Mutations in a minibinder against a DP-EP family protein

The target was a DP-EP family protein from Alteromonadaceae.

Target sequence: MTAPTINFTVSVDTTTNPVTYTIYDSQGNPTTDAVVVTIANTIITYTLRPDSSDLQFISPVIAGDPGHDLSVNISKDGQALTIIDSNADEEDISLKLVTVPKDKVYISPDPQVKNRPAGN

Starting binder sequence: RRNRIRIAAGYAMPDLSAMTREQLRDRREFALELRAEVDAATGKTGTTEQNRQLVDEYLAEIDARLA

Co-folded model of the target and the binder:
């Protein structure tokens, strides 16, 4: 049985303060609807639109996931954020997307990555 | 059985080079809010630690420009 995939695209307007996010469903329509997950291991993907391709995703801020059921992956080029929900347990989860400019603050896994203790 | 995943307002750390002092102060407030939320949501993953470090570096750059 193949877990479902739910695809969104994202446009970010950094000229506003606060920054404006617009989420588009798979048909290209803007949406503010919550994503309803009923099947374990559902894959949810957010992809930056070309008008926002000078940004990259970093880890989103997650609230309301006490079981820690969401896992997060960001593509190598930072253009796609993938969330896998391992369990559908009737919780309201708040997810806040976070982007940074590609050329200013991108942290590569190259030799500059240090193994440092958490909490530094 | 269902999870509802709601996308709240998002954060960004845009380039600071063209911002006015007022814009930098506004960005500082949002960066502090983001840092507080990252700290409250902190797991044990390296990705979470990278986000905290990025926010701290962003705040330091803002403060340097406001100095």
């Amino acid at each position: 049985m193949t877990a479902p995939t739910i695809n969104f695209t994202v446009s970010v307007d950094t000229t506003t303060n606060p920054v404006t996010y617009t989420i588009y469903d798979s048909q290209g329509n803007p949406t503010t609807d919550a994503v309803v997950v009923t099947i374990a291991n559902t894959i949810i993907t957010y992809t930056l639109r070309p008008d926002s391709s000078d940004l990259q995703f970093i880890s989103p801020v997650i609230a309301g996931d006490p079981g820690h059921d969401l896992s997060v992956n960001i593509s190598k080029d930072g253009q796609a954020l993938t969330i896998i929900d391992s369990n559908a347990d009737e919780e309201d989860i708040s997810l806040k997307l976070v982007t940074v400019p590609k050329d200013k603050v991108y942290i590569s896994p190259d030799p500059q990555v240090k193994n440092r203790p958490a909490g530094n | 059985r269902r999870n509802r995943i709601r996308i709240a307002a998002g954060y960004a750390m845009p380039d600071l080079s063209a911002m006015t002092r007022e814009q930098l102060r506004d960005r500082r407030e949002f960066a502090l809010e983001l840092r507080a939320e990252v700290d409250a949501a902190t797991g044990k993953t390296g990705t979470t630690e990278q986000n905290r470090q990025l926010v701290d570096e962003y705040l330091a750059e803002i403060d340097a420009r406001l100095a």

All structures and effects on binding described here came from computational prediction, not laboratory measurement.

1. Against the target, the A9K/G43N form was predicted to perform better than the starting binder. Loop residue G43 had made no lasting contact, whereas N43 lay against target I62 and hydrogen-bonded to target H68 and the L70 backbone. Binder T42 also gained backbone pairing with target I62, while K9 only grazed the target. The polar amide plausibly anchored its loop, although neither mutation was tested alone. This variant became the reference, the best design so far and the basis for further mutations.

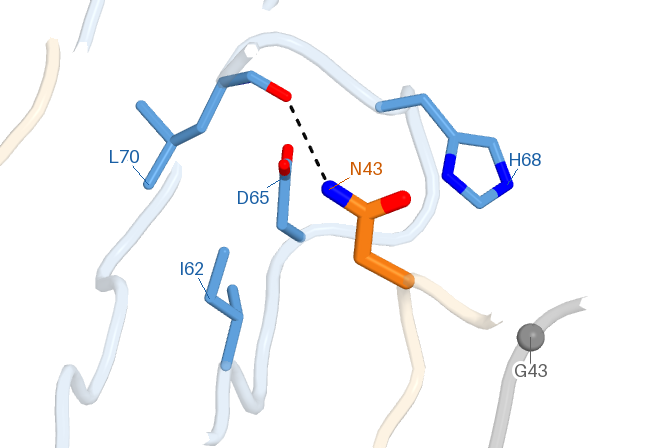
G43N, with the old binder overlaid on the new pose, shows the old residue in gray, the new in orange, and target I62, D65, H68 and L70 in blue. Throughout, dashed lines are the polar contacts of just the one model drawn; a bond that most other predictions lack is treated as absent in the text.

2. Together, N3S, R6E and E61N disfavored predicted binding. In the binder's strand, N3 had hydrogen-bonded to target D69, D85 and N87; serine lost these bonds, perhaps for lack of reach. Binder E6 kept its backbone pairing but lost contact with target A34, and position 61 made no stable contact in either form. The reference was unchanged.

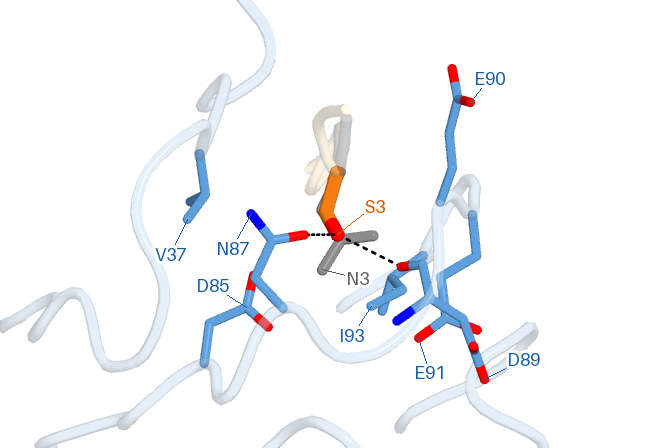
N3S is shown among target V37, D85, N87 and D89.

3. Engineered into the reference, R1N, K9D and R27L greatly loosened predicted binding and were discarded. The variant could not be placed reliably. Binder R1 and K9 had been marginal contacts, but R27 had hydrogen-bonded to the backbone of target T14 and T16. A leucine side chain cannot do this, which may have contributed.

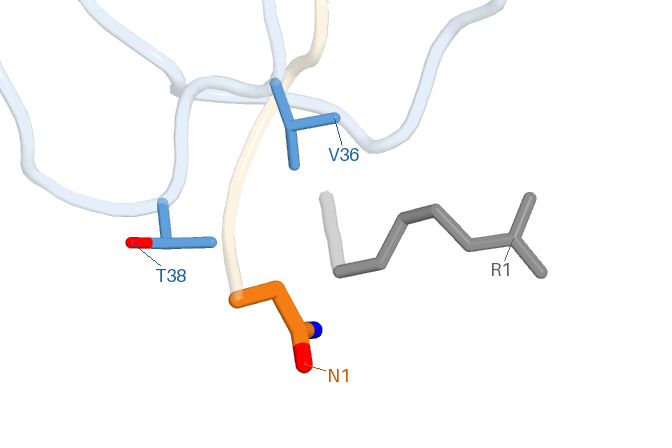
R1N is shown near target V36 and T38, with the variant overlaid on the earlier pose.

4. Predicted binding after Y11F, D26E and E57R was worse than that of the reference, which was retained. Binder F11 kept the tyrosine's contacts, and E26 gained a hydrogen bond to target N17. Binder E57 had rested against target I107 and S108, whereas arginine only brushed that region. With new bonds to target Y106 forming elsewhere, the contacts did not clearly explain the decline.

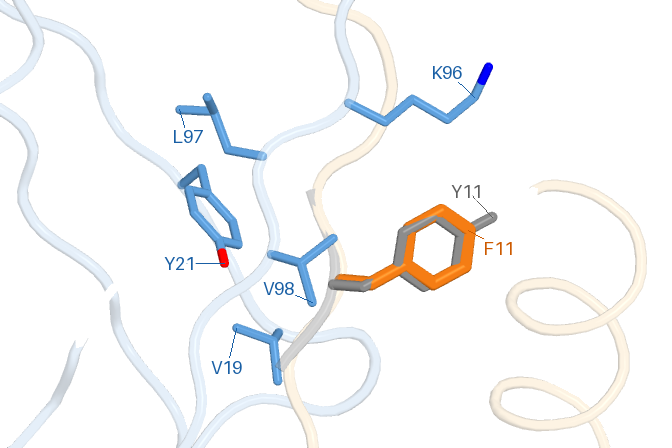
Y11F is shown with target Y21, K96, L97 and V98.

5. The G10Y/T42W/L54N variant was predicted to bind far less strongly than the reference and was dropped. Its position on the target was uncertain. Binder G10 had sat near target V19, Y21 and L97, and binder T42 had bonded to the backbone of target I62 and D65; large rings may have crowded both sites. Polar asparagine also replaced a leucine that had met target I58 and Y106.

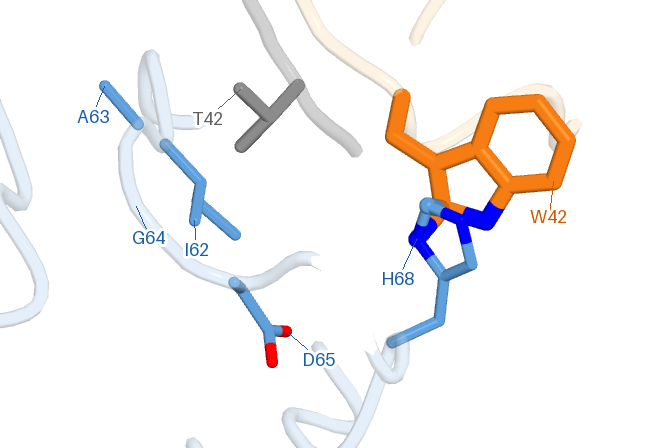
T42W is shown beside target I62, A63, G64, D65 and H68.

6. With N3R, Y11Q and N43Q, computed affinity fell far below that of the reference, which stood. No dependable complex emerged. Longer side chains may have disrupted the hydrogen bonds of both binder asparagines, while Y11Q removed a ring that had lain against target K96 and V98.

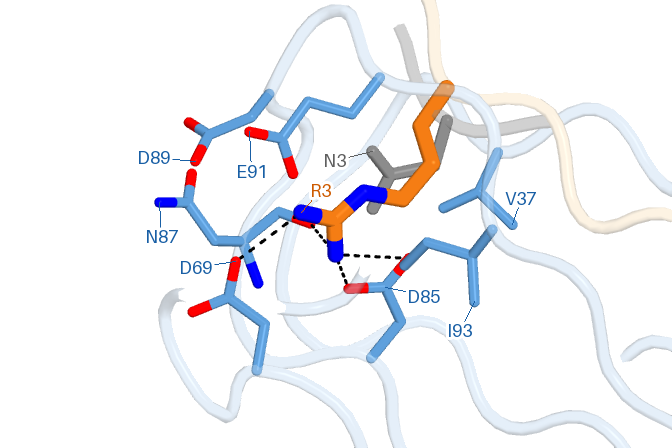
N3R is shown among target D69, D85, N87 and E91.

7. Against the target, the L34Y/E37D/E57R form was predicted to outperform the reference, and replaced it. In the binder's first helix, L34 had contacted target V98; the larger tyrosine reached V61 as well, plausibly covering more hydrophobic surface. Binder D37 preserved the salt bridge to target K96, and R57, in the binder's second helix, bonded to the backbone of target S108. Binder T42 lost its backbone pairing. E57R had also appeared in trial 4, so it did not ensure a gain.

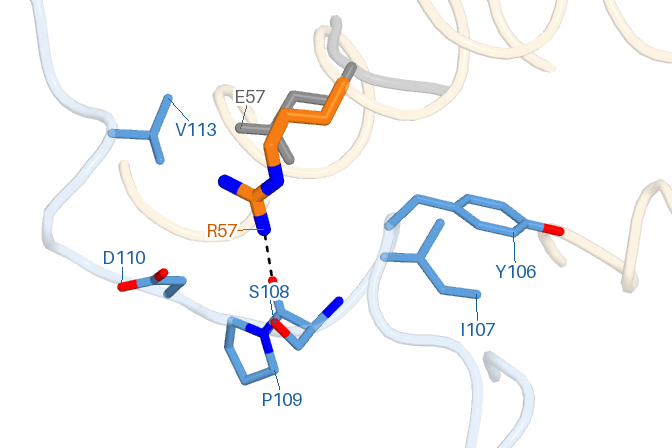
E57R is shown near target Y106, I107 and S108.

8. The combination of R1S, Y11E and N51V strongly disfavored modelled binding and was not kept. Without a trustworthy pose, only the old contacts offered clues. Y11E put a charge where a ring had met target K96 and V98, and N51V removed an amide that had bonded to the backbone of target S59.

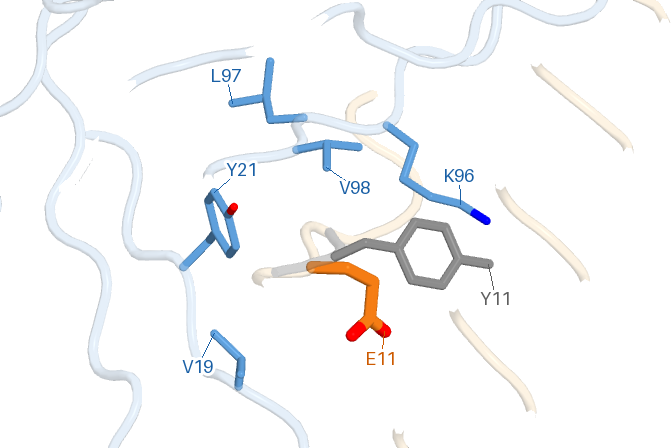
Y11E is shown with target V19, Y21, K96 and V98.

9. Introduced into the reference, Y11F, T45P and T47L tightened predicted binding and were carried forward. Binder F11 kept backbone bonds to target Y21, L97 and T99, but no longer pressed against K96 and V98. Binder P45 just reached target H68, L47 bonded to target S59 through its own backbone, and binder K9 and Y34 gained contacts with target K96. Proline may have stiffened the loop. Since Y11F had also featured in trial 4, its own contribution remained unclear.

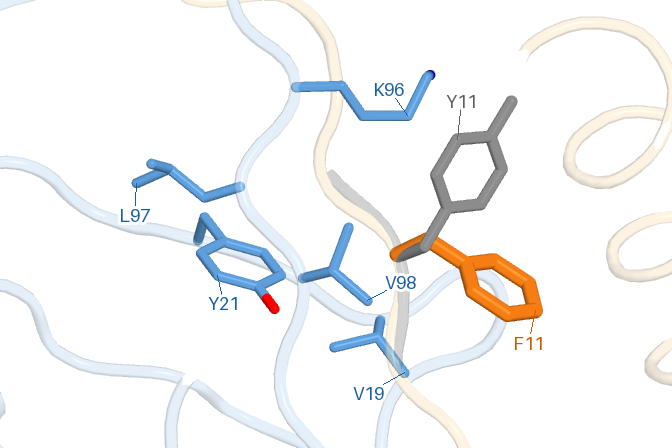
Y11F is shown beside target V19, Y21, L97 and V98.

10. Computed binding after G10Y, F11M and N51Y was far worse than that of the reference, which remained in place. As in trial 5, a variant carrying G10Y had no reliable placement, suggesting little room near target Y21 and L97. Losing the binder's ring at position 11 or its N51 bond to target S59 could also have mattered.

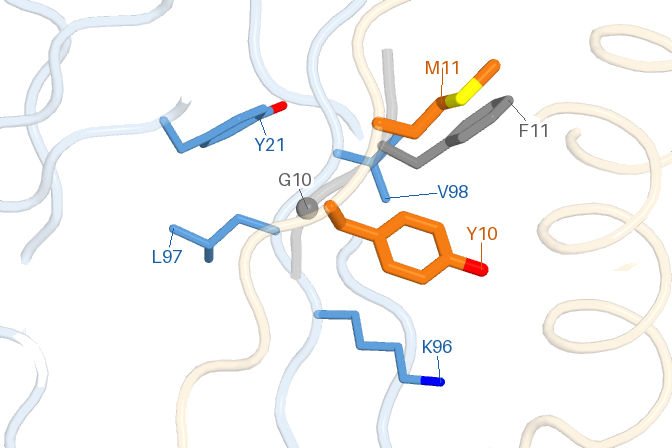
F11M and G10Y are shown with target Y21, K96, L97 and V98.

11. The I7Y/R27S/N43Q variant was predicted to bind much less strongly than the reference and was set aside. Binder I7 had nestled among target I23, Y46, L95 and L97. Tyrosine reached target V35 and bonded to Y46 but lost L97, perhaps fitting this hydrophobic site poorly. Binder S27 lost the bonds to target T14 and T16, whereas Q43 retained those to target P60 and I62.

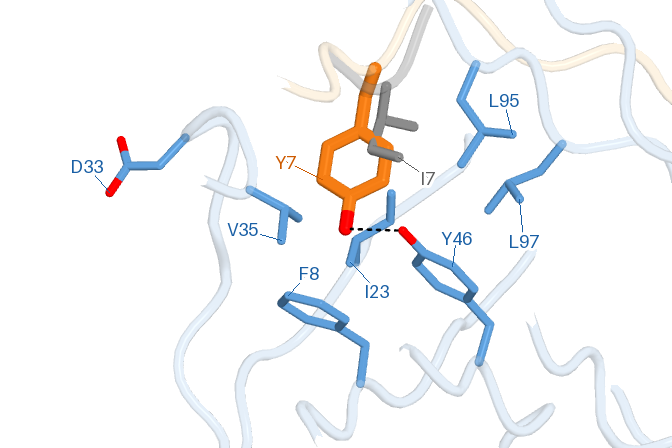
I7Y is shown among target I23, V35, Y46, L95 and L97.

12. With A8V, P14V and A67Q, predicted affinity rose, giving a new reference. The two loop valines kept their predecessors' partners: target L95 and K96 for V8, and target T14 for V14. The binder's terminal Q67 made no persistent contact. Elsewhere, binder R27 gained packing against target N17, and binder T42 lost it against target A63. These small shifts left the gain unexplained.

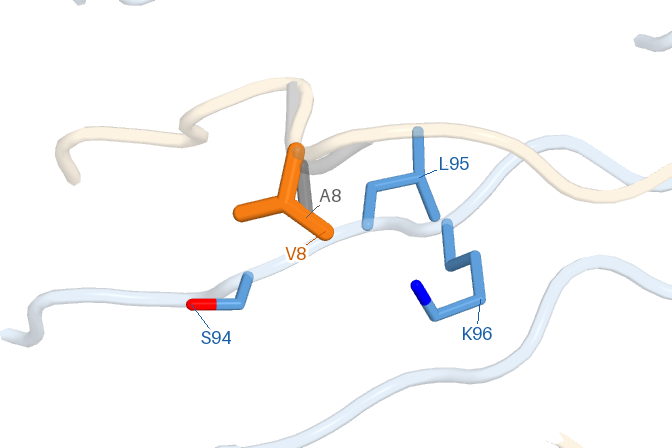
A8V is shown beside target S94, L95 and K96.

13. Against the target, the V8A/D37E/N51D form was predicted to perform worse than the reference and was rejected. Binder positions 8 and 37 kept their contacts. Binder D51 touched target I58 but lost the bond to the S59 backbone, possibly because aspartate lacks asparagine's hydrogen-bond donor. Binder L47 also lost its bond to target S59.

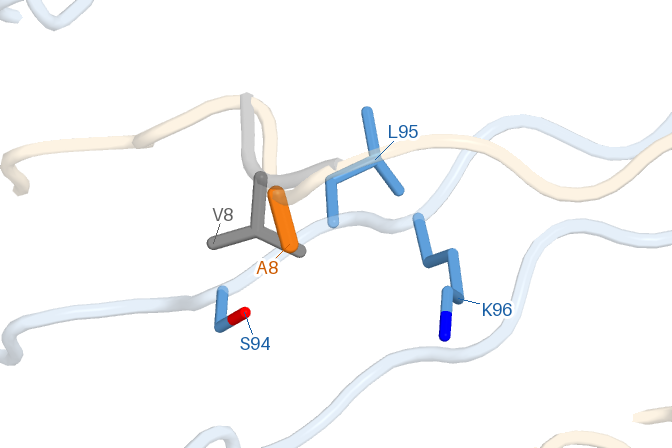
V8A is shown beside target S94, L95 and K96.

14. The reversions Y34L, P45T and R57E strongly disfavored predicted binding, so the reference stayed. Binder L34 kept target V98 but gave up V61 and K96, and binder T45 lost the contact with target H68. Position 57 only skimmed the target either way. The result was consistent with useful packing by tyrosine and proline, without separating their effects.

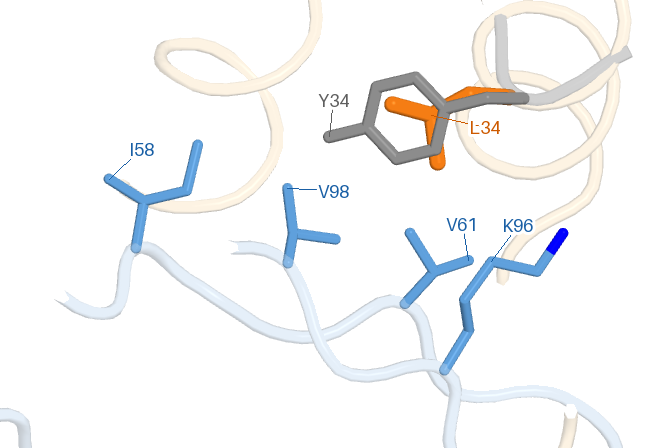
Y34L is shown with target I58, V61, K96 and V98.

15. Built into the reference, M13L, R27I and A41S greatly loosened modelled binding and were not retained. Contacts at binder positions 13 and 41 were unchanged, but I27 lost the bonds to target T14 and T16, and binder P45 and L47 also lost contacts. Every replacement of R27 had accompanied a large decline, implicating its long, hydrogen-bonding side chain, though never in isolation.

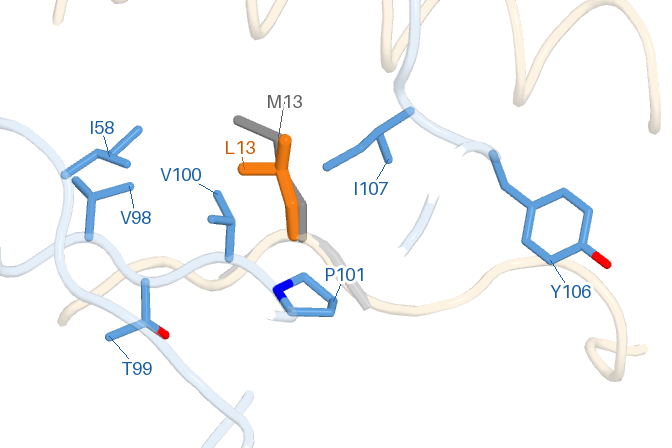
M13L is shown near target V98, T99, V100 and P101.

16. Predicted binding after F11Y, N43H and R57E was far worse than that of the reference, which was kept. Binder Y11 regained packing against target K96 and V98, but H43 lost the bond to the backbone of target P60 while keeping that to I62. Binder E57 lost a glancing contact with target I107. Histidine may have suited the loop less well, although these changes hardly explained so large a decline.

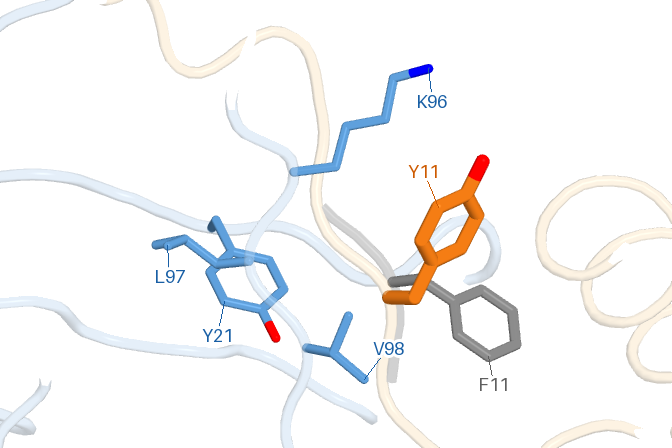
F11Y is shown with target Y21, K96, L97 and V98.

The best design came from trial 12. It carried A8V, A9K, Y11F, P14V, L34Y, E37D, G43N, T45P, T47L, E57R and A67Q, and was predicted to bind far better than the starting binder, with a confidently modelled interface.

Final binder sequence: RRNRIRIVKGFAMVDLSAMTREQLRDRREFALEYRADVDAATNKPGLTEQNRQLVDRYLAEIDARLQ

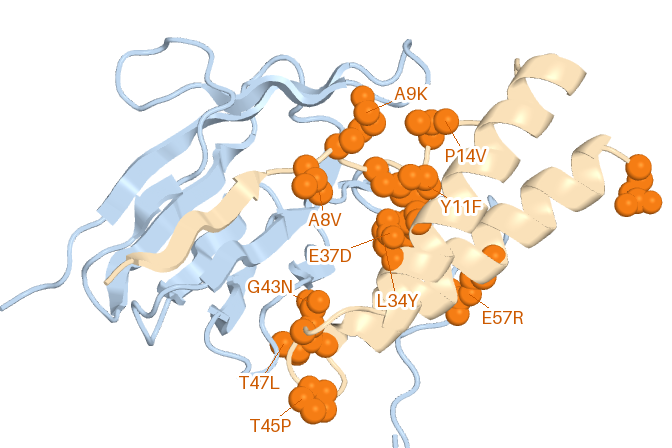
The final complex is shown with the target in pale blue, the binder in pale orange, and side chains that differ from the start as orange spheres.

The predictions favored a binder whose strand and following loop paired with the target backbone at V35, V37 and alternate residues from E91 to T99. Along this segment, they favored binder N3 for hydrogen bonding near target D85, aliphatic I5 and I7 against the hydrophobic surface around target L95, glycine at 10 and an aromatic ring at 11. In the binder's first helix, the preferred set was R27 for the backbone of target T14 and T16, Y34 across target V61, K96 and V98, and an acid at 37 opposite target K96. Binder T42, N43, P45, N51 and L54 supplied compact hydrogen-bonding groups and nonpolar packing along target I58 to H68.

The predictions disfavored variants with bulky rings at binder positions 7, 10 or 42, nonaromatic residues at 11, or replacements for R27 or the asparagines at 3, 43 and 51. Because mutations always came in groups, each preference remained an inference.